# Mutational analysis of a minibinder against antibiotic biosynthesis monooxygenase

The target is antibiotic biosynthesis monooxygenase from Enterobacterales.

Target sequence: MALWQATFIFEKREYDDEFYALNKQIEQATLQSTGYLGMDSFRSADGKRLINNYYWSEREGMDASINDAHHLQAKQKSTQWIAGYQVIIAQIESTHNHQLEHPLQSFSHR

Starting binder: MDALQAELLAEVQAEAGADYRVEAEELFATDRPMPPLRNRQPFDGDSPDHPAYVIYERRRDPATGLYRTFWLSPYRR

Backbone model:
Amino acid sequence: MALWQATFIFEKREYDDEFYALNKQIEQATLQSTGYLGMDSFRSADGKRLINNYYWSEREGMDASINDAHHLQAKQKSTQWIAGYQVIIAQIESTHNHQLEHPLQSFSHR
Amino acid sequence: MDALQAELLAEVQAEAGADYRVEAEELFATDRPMPPLRNRQPFDGDSPDHPAYVIYERRRDPATGLYRTFWLSPYRR
């Protein structure tokens, strides 16, 4: 069984009500995607850079989340909300966890 | 609101504290077996209208056998 990860690295510009409404729809659609395991989120020390990691046990769910119409729409309008971004899509070769709460913690011995 | 949703709301409300009012909604339920999940996700607000974070949680309902997924949003009072 393969594990999949999408990582979004971005720097904010400014969020408005349209962003919050659209982002809620995106995140709720991701929650319903096949095989979704959860996410974790980090900030750089100066707070300017955000790193969001999402995990799936099924590629189909990851692909559906990435290609969601609301998500694509947010990317197209992103210049008012996001100063820049990097996306990384990966299949996880291996994972190991020791006493850390994490979306992949139940898979560390597979 | 049923007993499972009320229990989860009370837990998240206690965590968030008195400066916040937590709202809960059920997003979906499935009979497909899934592990329990609880995740805190940044939402980057912090106002009466936009929360700083949200909690989403999946629990198996013992009464129905369904795996139910909830979205819980603390709003600053």

All structures and binding outcomes here are predictions drawn from modelled interfaces, not measurements.

## 1. E57->V

Binder E57, on strand 3, has no consistent target contact. With valine there, the design is expected to be a much weaker binder, and the starting design remains the baseline. The variant cannot be placed reliably on the target, and direct contacts do not explain why.

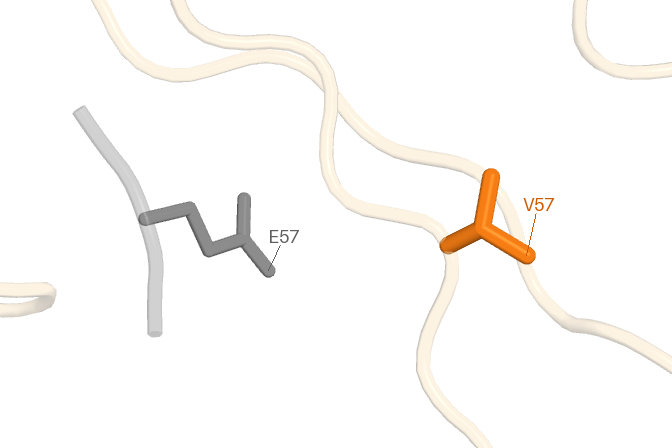
E57->V on the baseline pose, with the old side chain gray and the new one orange; target residues, blue in close-ups, are too distant to appear. Throughout, dashed lines are the polar contacts of just the one model drawn; the text counts only contacts that most of the models share.

## 2. L27->R/R32->Q

Binder L27, on strand 1, rests against target Q28, while loop residue R32 grazes target T34. A weaker binder is expected, so neither mutation is kept. The bound arrangement becomes uncertain. Position 27 may prefer a nonpolar side chain, although the two mutations are not tested separately.

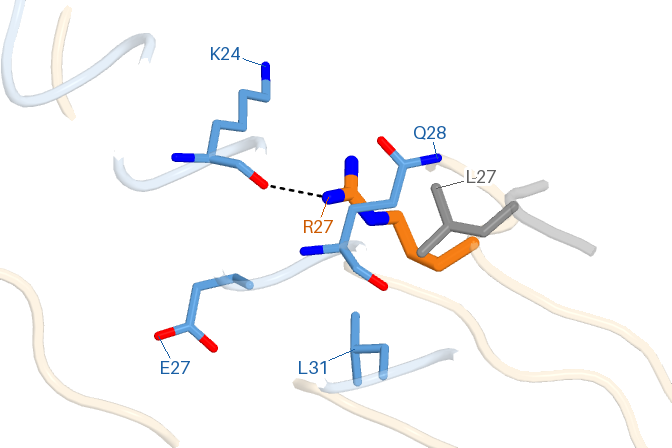
L27->R beside target K24, E27, Q28 and L31.

## 3. W71->Y

On binder strand 4, W71 lies against target K24 and E27. The tyrosine variant is expected to bind about as well as the baseline, which is retained. Y71 keeps only the K24 contact, and binder Q41, D44 and H50 also lose some interactions. A smaller aromatic ring appears adequate here.

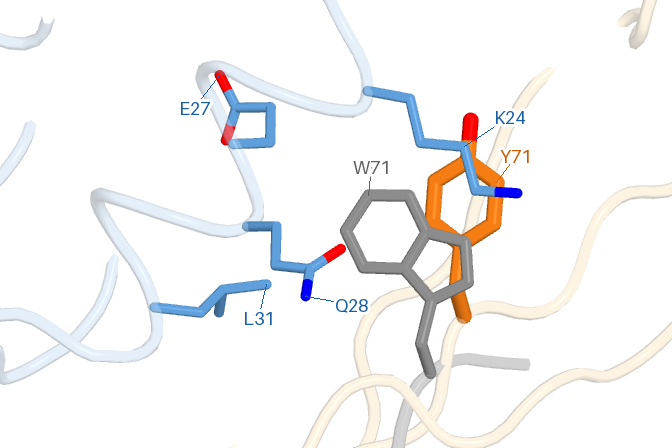
W71->Y with target K24, E27, Q28 and L31.

## 4. F28->M/M34->E/N39->D/D44->E

Binder F28 (strand 1) contacts target L31 and Q32, and binder N39 (strand 2) hydrogen-bonds to the backbone of target M39. In the binder's loops, M34 has no stable partner, while D44 forms salt bridges with target K12 and R43.

This combination is expected to be a much weaker binder and is discarded. No dependable pose emerges. Aspartate cannot donate a side-chain hydrogen bond as asparagine can, and the longer glutamate at 44 might misalign the salt bridges, but no single cause is isolated.

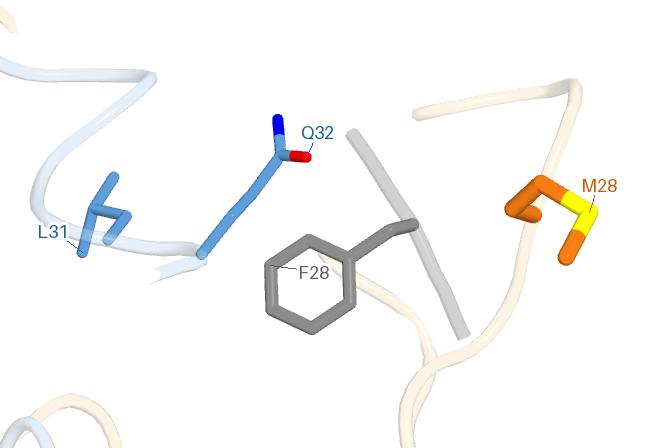
F28->M overlaid on the baseline pose, near target L31 and Q32.

## 5. F28->L/N39->F/R40->V/H50->V

Binder F28 meets target L31 and Q32, binder N39 bonds to target M39, and its neighbour R40 brushes that same methionine. Binder loop residue H50 hydrogen-bonds to target D17 and touches target Y20. Predicted binding is essentially unchanged, and the baseline stands.

The pose shifts: binder L28 meets target L31, F39 meets target M39 and D40, V40 skims target S41, and V50 reaches target D16. Binder Q41 loses its hold on target E27 and M39, perhaps offset by new packing from binder L27, P42 and F43.

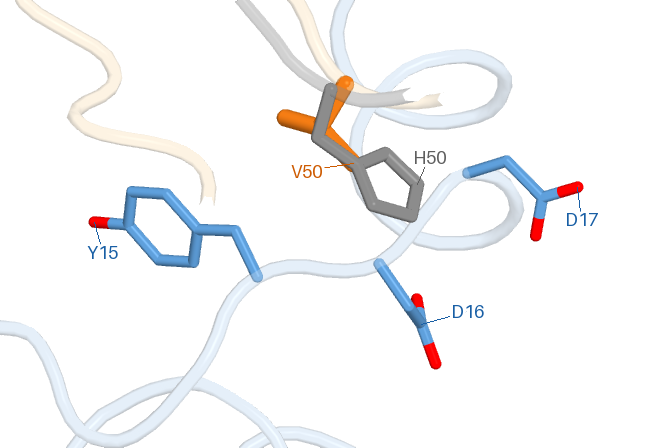
H50->V near target Y15, D16 and D17, with the old binder overlaid on the new pose.

## 6. Y56->Q

Binder Y56, on strand 3, leans on target L31 and hydrogen-bonds to target Y36. Glutamine is expected to give a weaker binder and is not adopted. Its contacts cannot be assigned with confidence. Glutamine can still form hydrogen bonds, so the missing ring against L31 is a plausible cause.

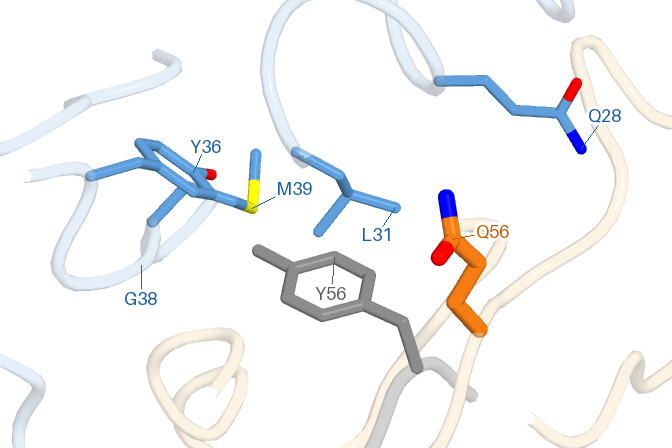
Y56->Q on the baseline pose, with target Q28, L31, Y36, G38 and M39.

## 7. H50->D

Binder H50 sits against target D17 and Y20, hydrogen-bonding to the former. The expectation for aspartate is a much weaker binder, so histidine stays. Although the resulting pose is unresolved, replacing a hydrogen-bond partner of D17 with another negative charge probably introduces repulsion.

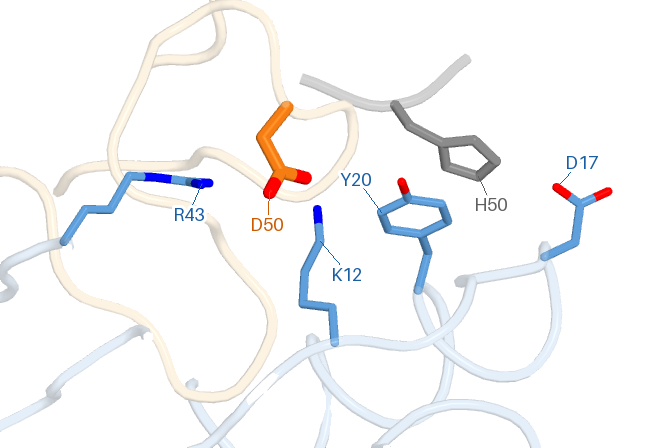
H50->D on the baseline pose, among target K12, D17, Y20 and R43.

## 8. F43->R/W71->R

Binder loop residue F43 contacts target Y20 and N23, and binder W71 covers target K24 and E27. The double mutant is expected to be a much weaker binder and is dropped. It has no well-defined placement. Lost aromatic packing and positive charge near K24 could both contribute.

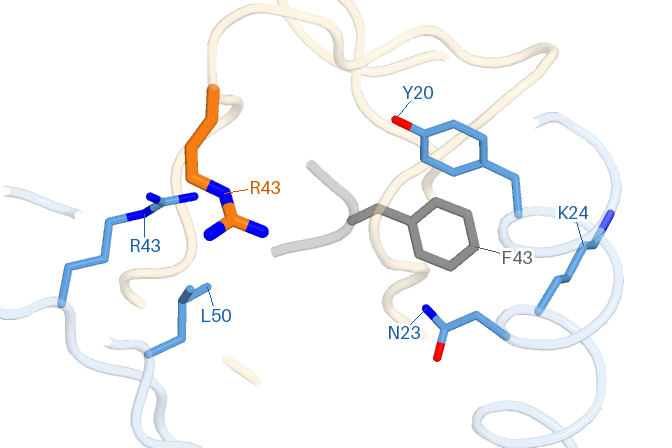
F43->R on the baseline pose, with target Y20, N23, K24, R43 and L50.

## 9. L27->I

Binder L27, which touches target Q28, is replaced by its isomer. The result is expected to be a stronger binder and becomes the baseline. I27 retains Q28 and also reaches target L31, while binder P42 gains contact with target M39. The added nonpolar packing may explain the gain in this background.

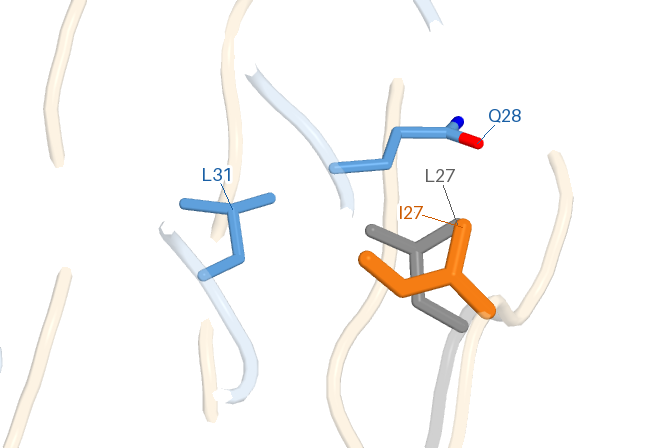
L27->I next to target Q28 and L31.

## 10. L9->A/N39->S/P42->L/F43->L

Binder L9, in helix 1, has no regular target partner. On binder strand 2, N39 bonds to the target M39 backbone and P42 touches target M39 and S41. Binder F43 lies against target Y20, N23 and K24. Together these mutations are expected to make a stronger binder, and all four are carried forward.

Binder A9 stays off the interface, and S39 preserves the bond to target M39. Binder L42 makes a backbone hydrogen bond to target S41 and contacts target F42 and L50, while binder L43 makes a backbone hydrogen bond to target Y20. Binder Q41 switches its hydrogen bond from target E27 to N23. Replacing proline frees a backbone NH and adds a larger nonpolar side chain, a plausible benefit that this step does not isolate.

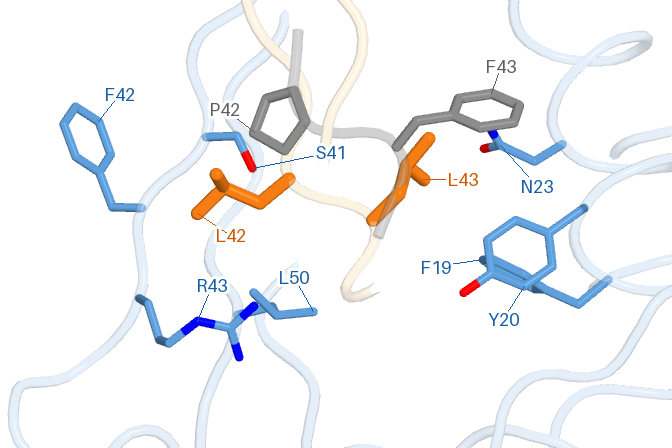
P42->L/F43->L with target F19, Y20, N23, S41, F42, R43 and L50.

## 11. R38->Y

Binder R38, on strand 2, makes only glancing contact with target E101. The tyrosine variant is expected to be a weaker binder and is set aside. Y38 rests more fully against E101, but that packing may not compensate for losing a positive charge near the glutamate.

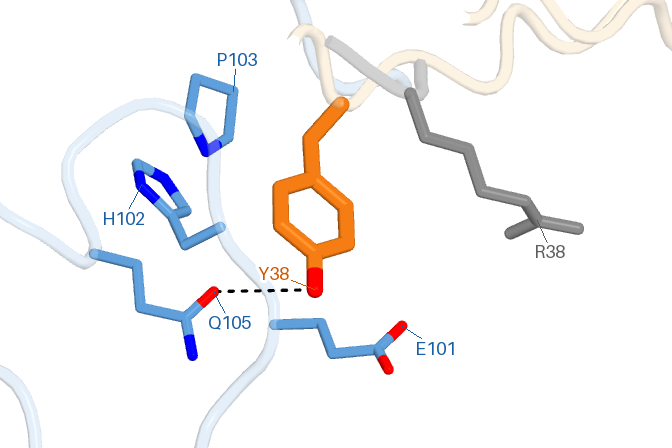
R38->Y near target E101, H102, P103 and Q105.

## 12. I27->L

Binder I27, now in contact with target Q28 alone, reverts to leucine. A stronger binder is expected, and the reversion enters the baseline. L27 keeps the packing and adds a backbone hydrogen bond to Q28. The contrast with step 9 suggests that the preferred isomer depends on the surrounding interface, which step 10 alters.

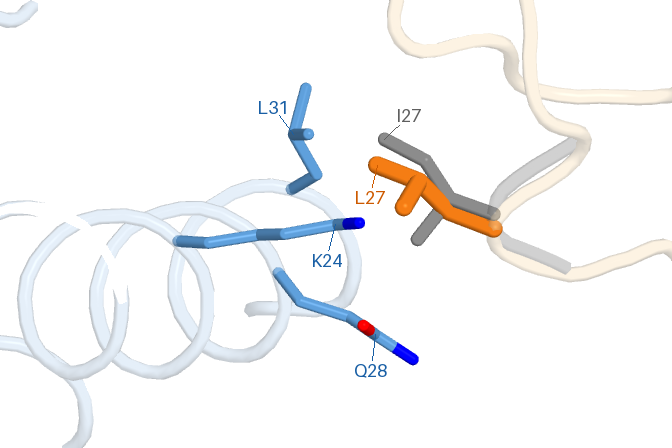
I27->L beside target K24, Q28 and L31.

## 13. L43->A

Binder L43 engages target Y20 through a backbone hydrogen bond. Trimming it to alanine is expected to yield a much weaker binder, so leucine is retained. The variant has no reliable bound position. Because alanine offers the same backbone groups, side-chain bulk probably matters, perhaps in seating the loop.

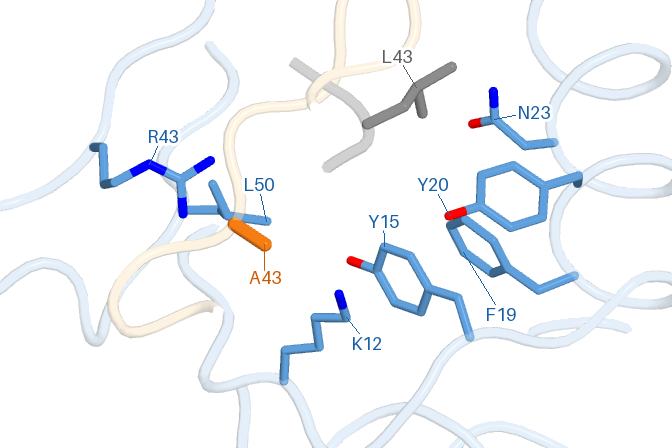
L43->A on the baseline pose, with nearby target residues including F19, Y20, N23 and R43.

## 14. T69->F

Binder T69, on strand 4, touches target L31. With phenylalanine the design is expected to be a weaker binder, and the baseline is unchanged. F69 still meets L31, and some contacts form elsewhere, but binder L37 loses L31 and binder L27 loses its hydrogen bond to target Q28. The ring may crowd an already occupied patch.

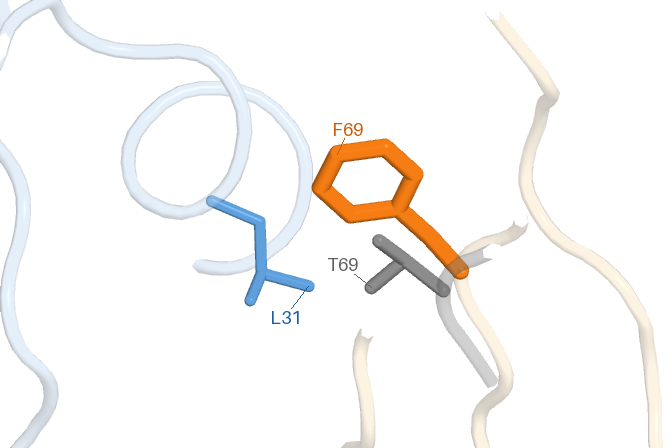
T69->F beside target L31.

## 15. F28->Y/S39->I/Q41->Y/P51->Y

Binder F28 contacts target L31 and Q32. On binder strand 2, S39 hydrogen-bonds to the target M39 backbone and Q41 to target N23, while binder loop residue P51 rests on target Y20. The variant is expected to be a much weaker binder and is rejected.

Its placement is uncertain. Every replacement is larger, so crowding or disrupted hydrogen bonds could be responsible, though individual effects are unknown.

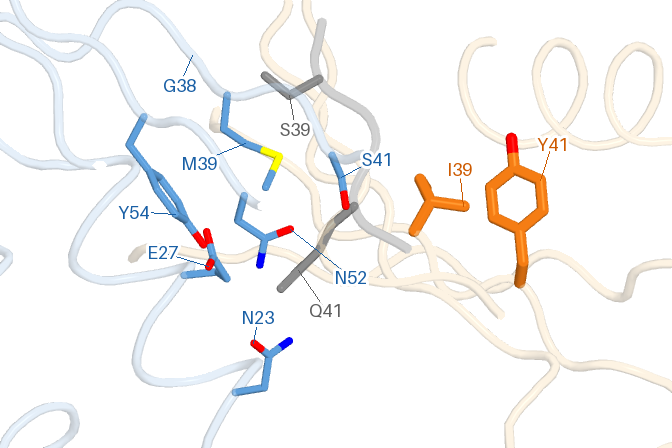
S39->I/Q41->Y on the baseline pose, with target residues including N23, E27, M39 and S41.

## 16. L27->F/Y75->F

Binder L27 touches target Q28 and makes a backbone hydrogen bond to it, whereas binder Y75, on strand 4, has no persistent contact. This pair is expected to produce a stronger binder, and both mutations join the baseline. F27 spans target K24, Q28 and L31, while F75 remains unengaged. Broader coverage of the target helix is the likelier reason, although an indirect contribution from F75 cannot be excluded.

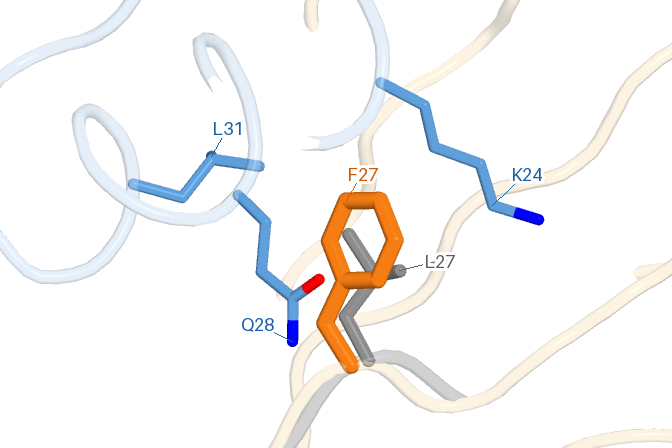
L27->F with target K24, Q28 and L31.

## 17. M34->R

Binder loop residue M34 lightly brushes target L31. Arginine is expected to make the design a much weaker binder and is not kept. The binder shifts on the target, leaving R34 in marginal contact with target E101. Such slight contacts do not explain the size of the loss.

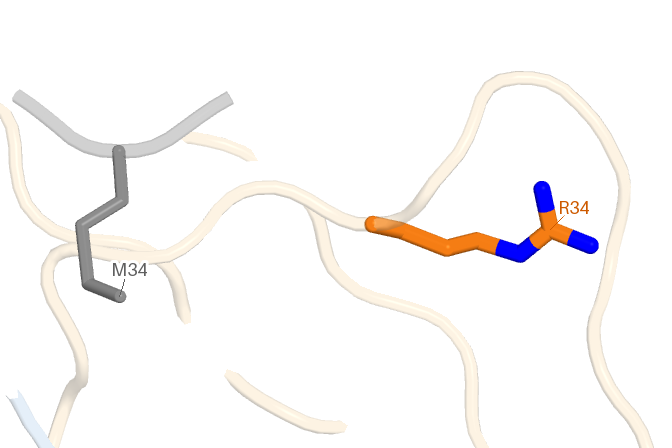
M34->R with the old binder overlaid on the new pose and no target residue near enough to draw.

## 18. F28->K/L37->E/R40->L/L43->R

Binder F28 contacts target L31 and Q32, and binder L37, on strand 2, contacts target L31 and Y36. Binder R40 skims target M39, D40 and S41. Binder L43 now nestles against target F19 and Y20, with a backbone hydrogen bond to target R43.

A much weaker binder is expected, and the baseline is kept. No trustworthy pose is obtained. Three hydrophobic contact residues become charged at once, which probably disrupts their packing.

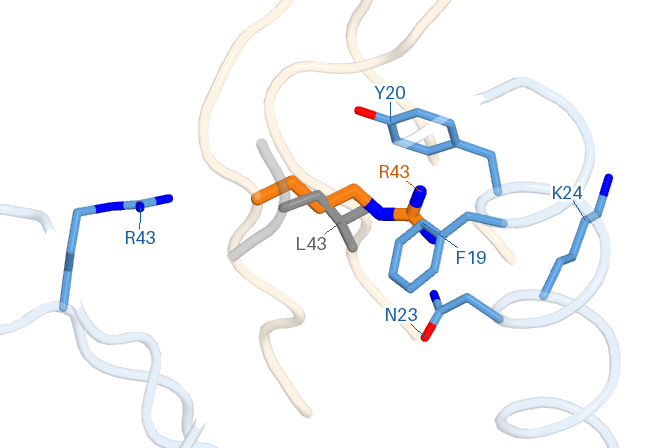
L43->R on the baseline pose, with target F19, Y20, N23, K24 and R43.

## Final design and target preferences

The best design is the baseline from step 16. It carries L9->A/L27->F/N39->S/P42->L/F43->L/Y75->F and is expected to be a much stronger binder than the starting design.

Final binder: MDALQAELAAEVQAEAGADYRVEAEEFFATDRPMPPLRSRQLLDGDSPDHPAYVIYERRRDPATGLYRTFWLSPFRR

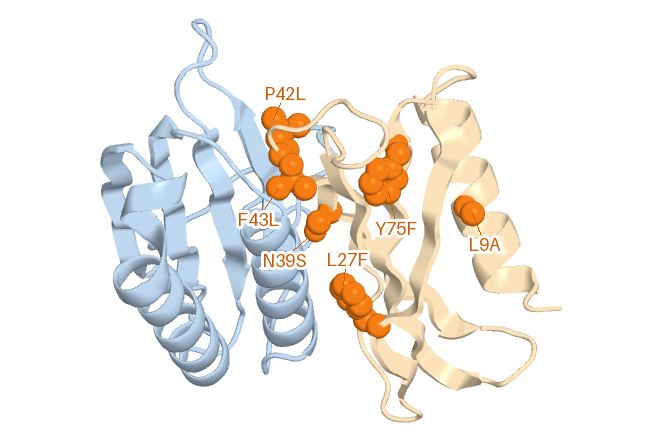
The final complex, with the target pale blue, the binder pale orange and side chains that differ from the start as orange spheres.

The predictions favor nonpolar and aromatic coverage of the target helix bearing K24, Q28 and L31. Binder F27, F28, L37 and Y56 surround target L31, with threonine preferred to phenylalanine at binder position 69. Tryptophan or tyrosine at binder position 71 covers target K24, which also forms a salt bridge with binder E25.

Along the target strand from M39 to F42, the favored design combines hydrogen bonding with hydrophobic packing. It has a small polar residue at binder position 39 and leucine at 42, with binder Q41 bonding to nearby target N23. The following binder loop is best served by a bulky nonpolar residue at 43 against target F19 and Y20, and retains an acidic D44 facing target K12 and a hydrogen-bonding H50 facing target D17.

The predictions disfavor aspartate at binder position 50, alanine at 43, glutamine at 56, and combinations that put charges into the hydrophobic contacts. They also favor keeping binder M34, R38 and E57, so a residue with little target contact is not necessarily free to change.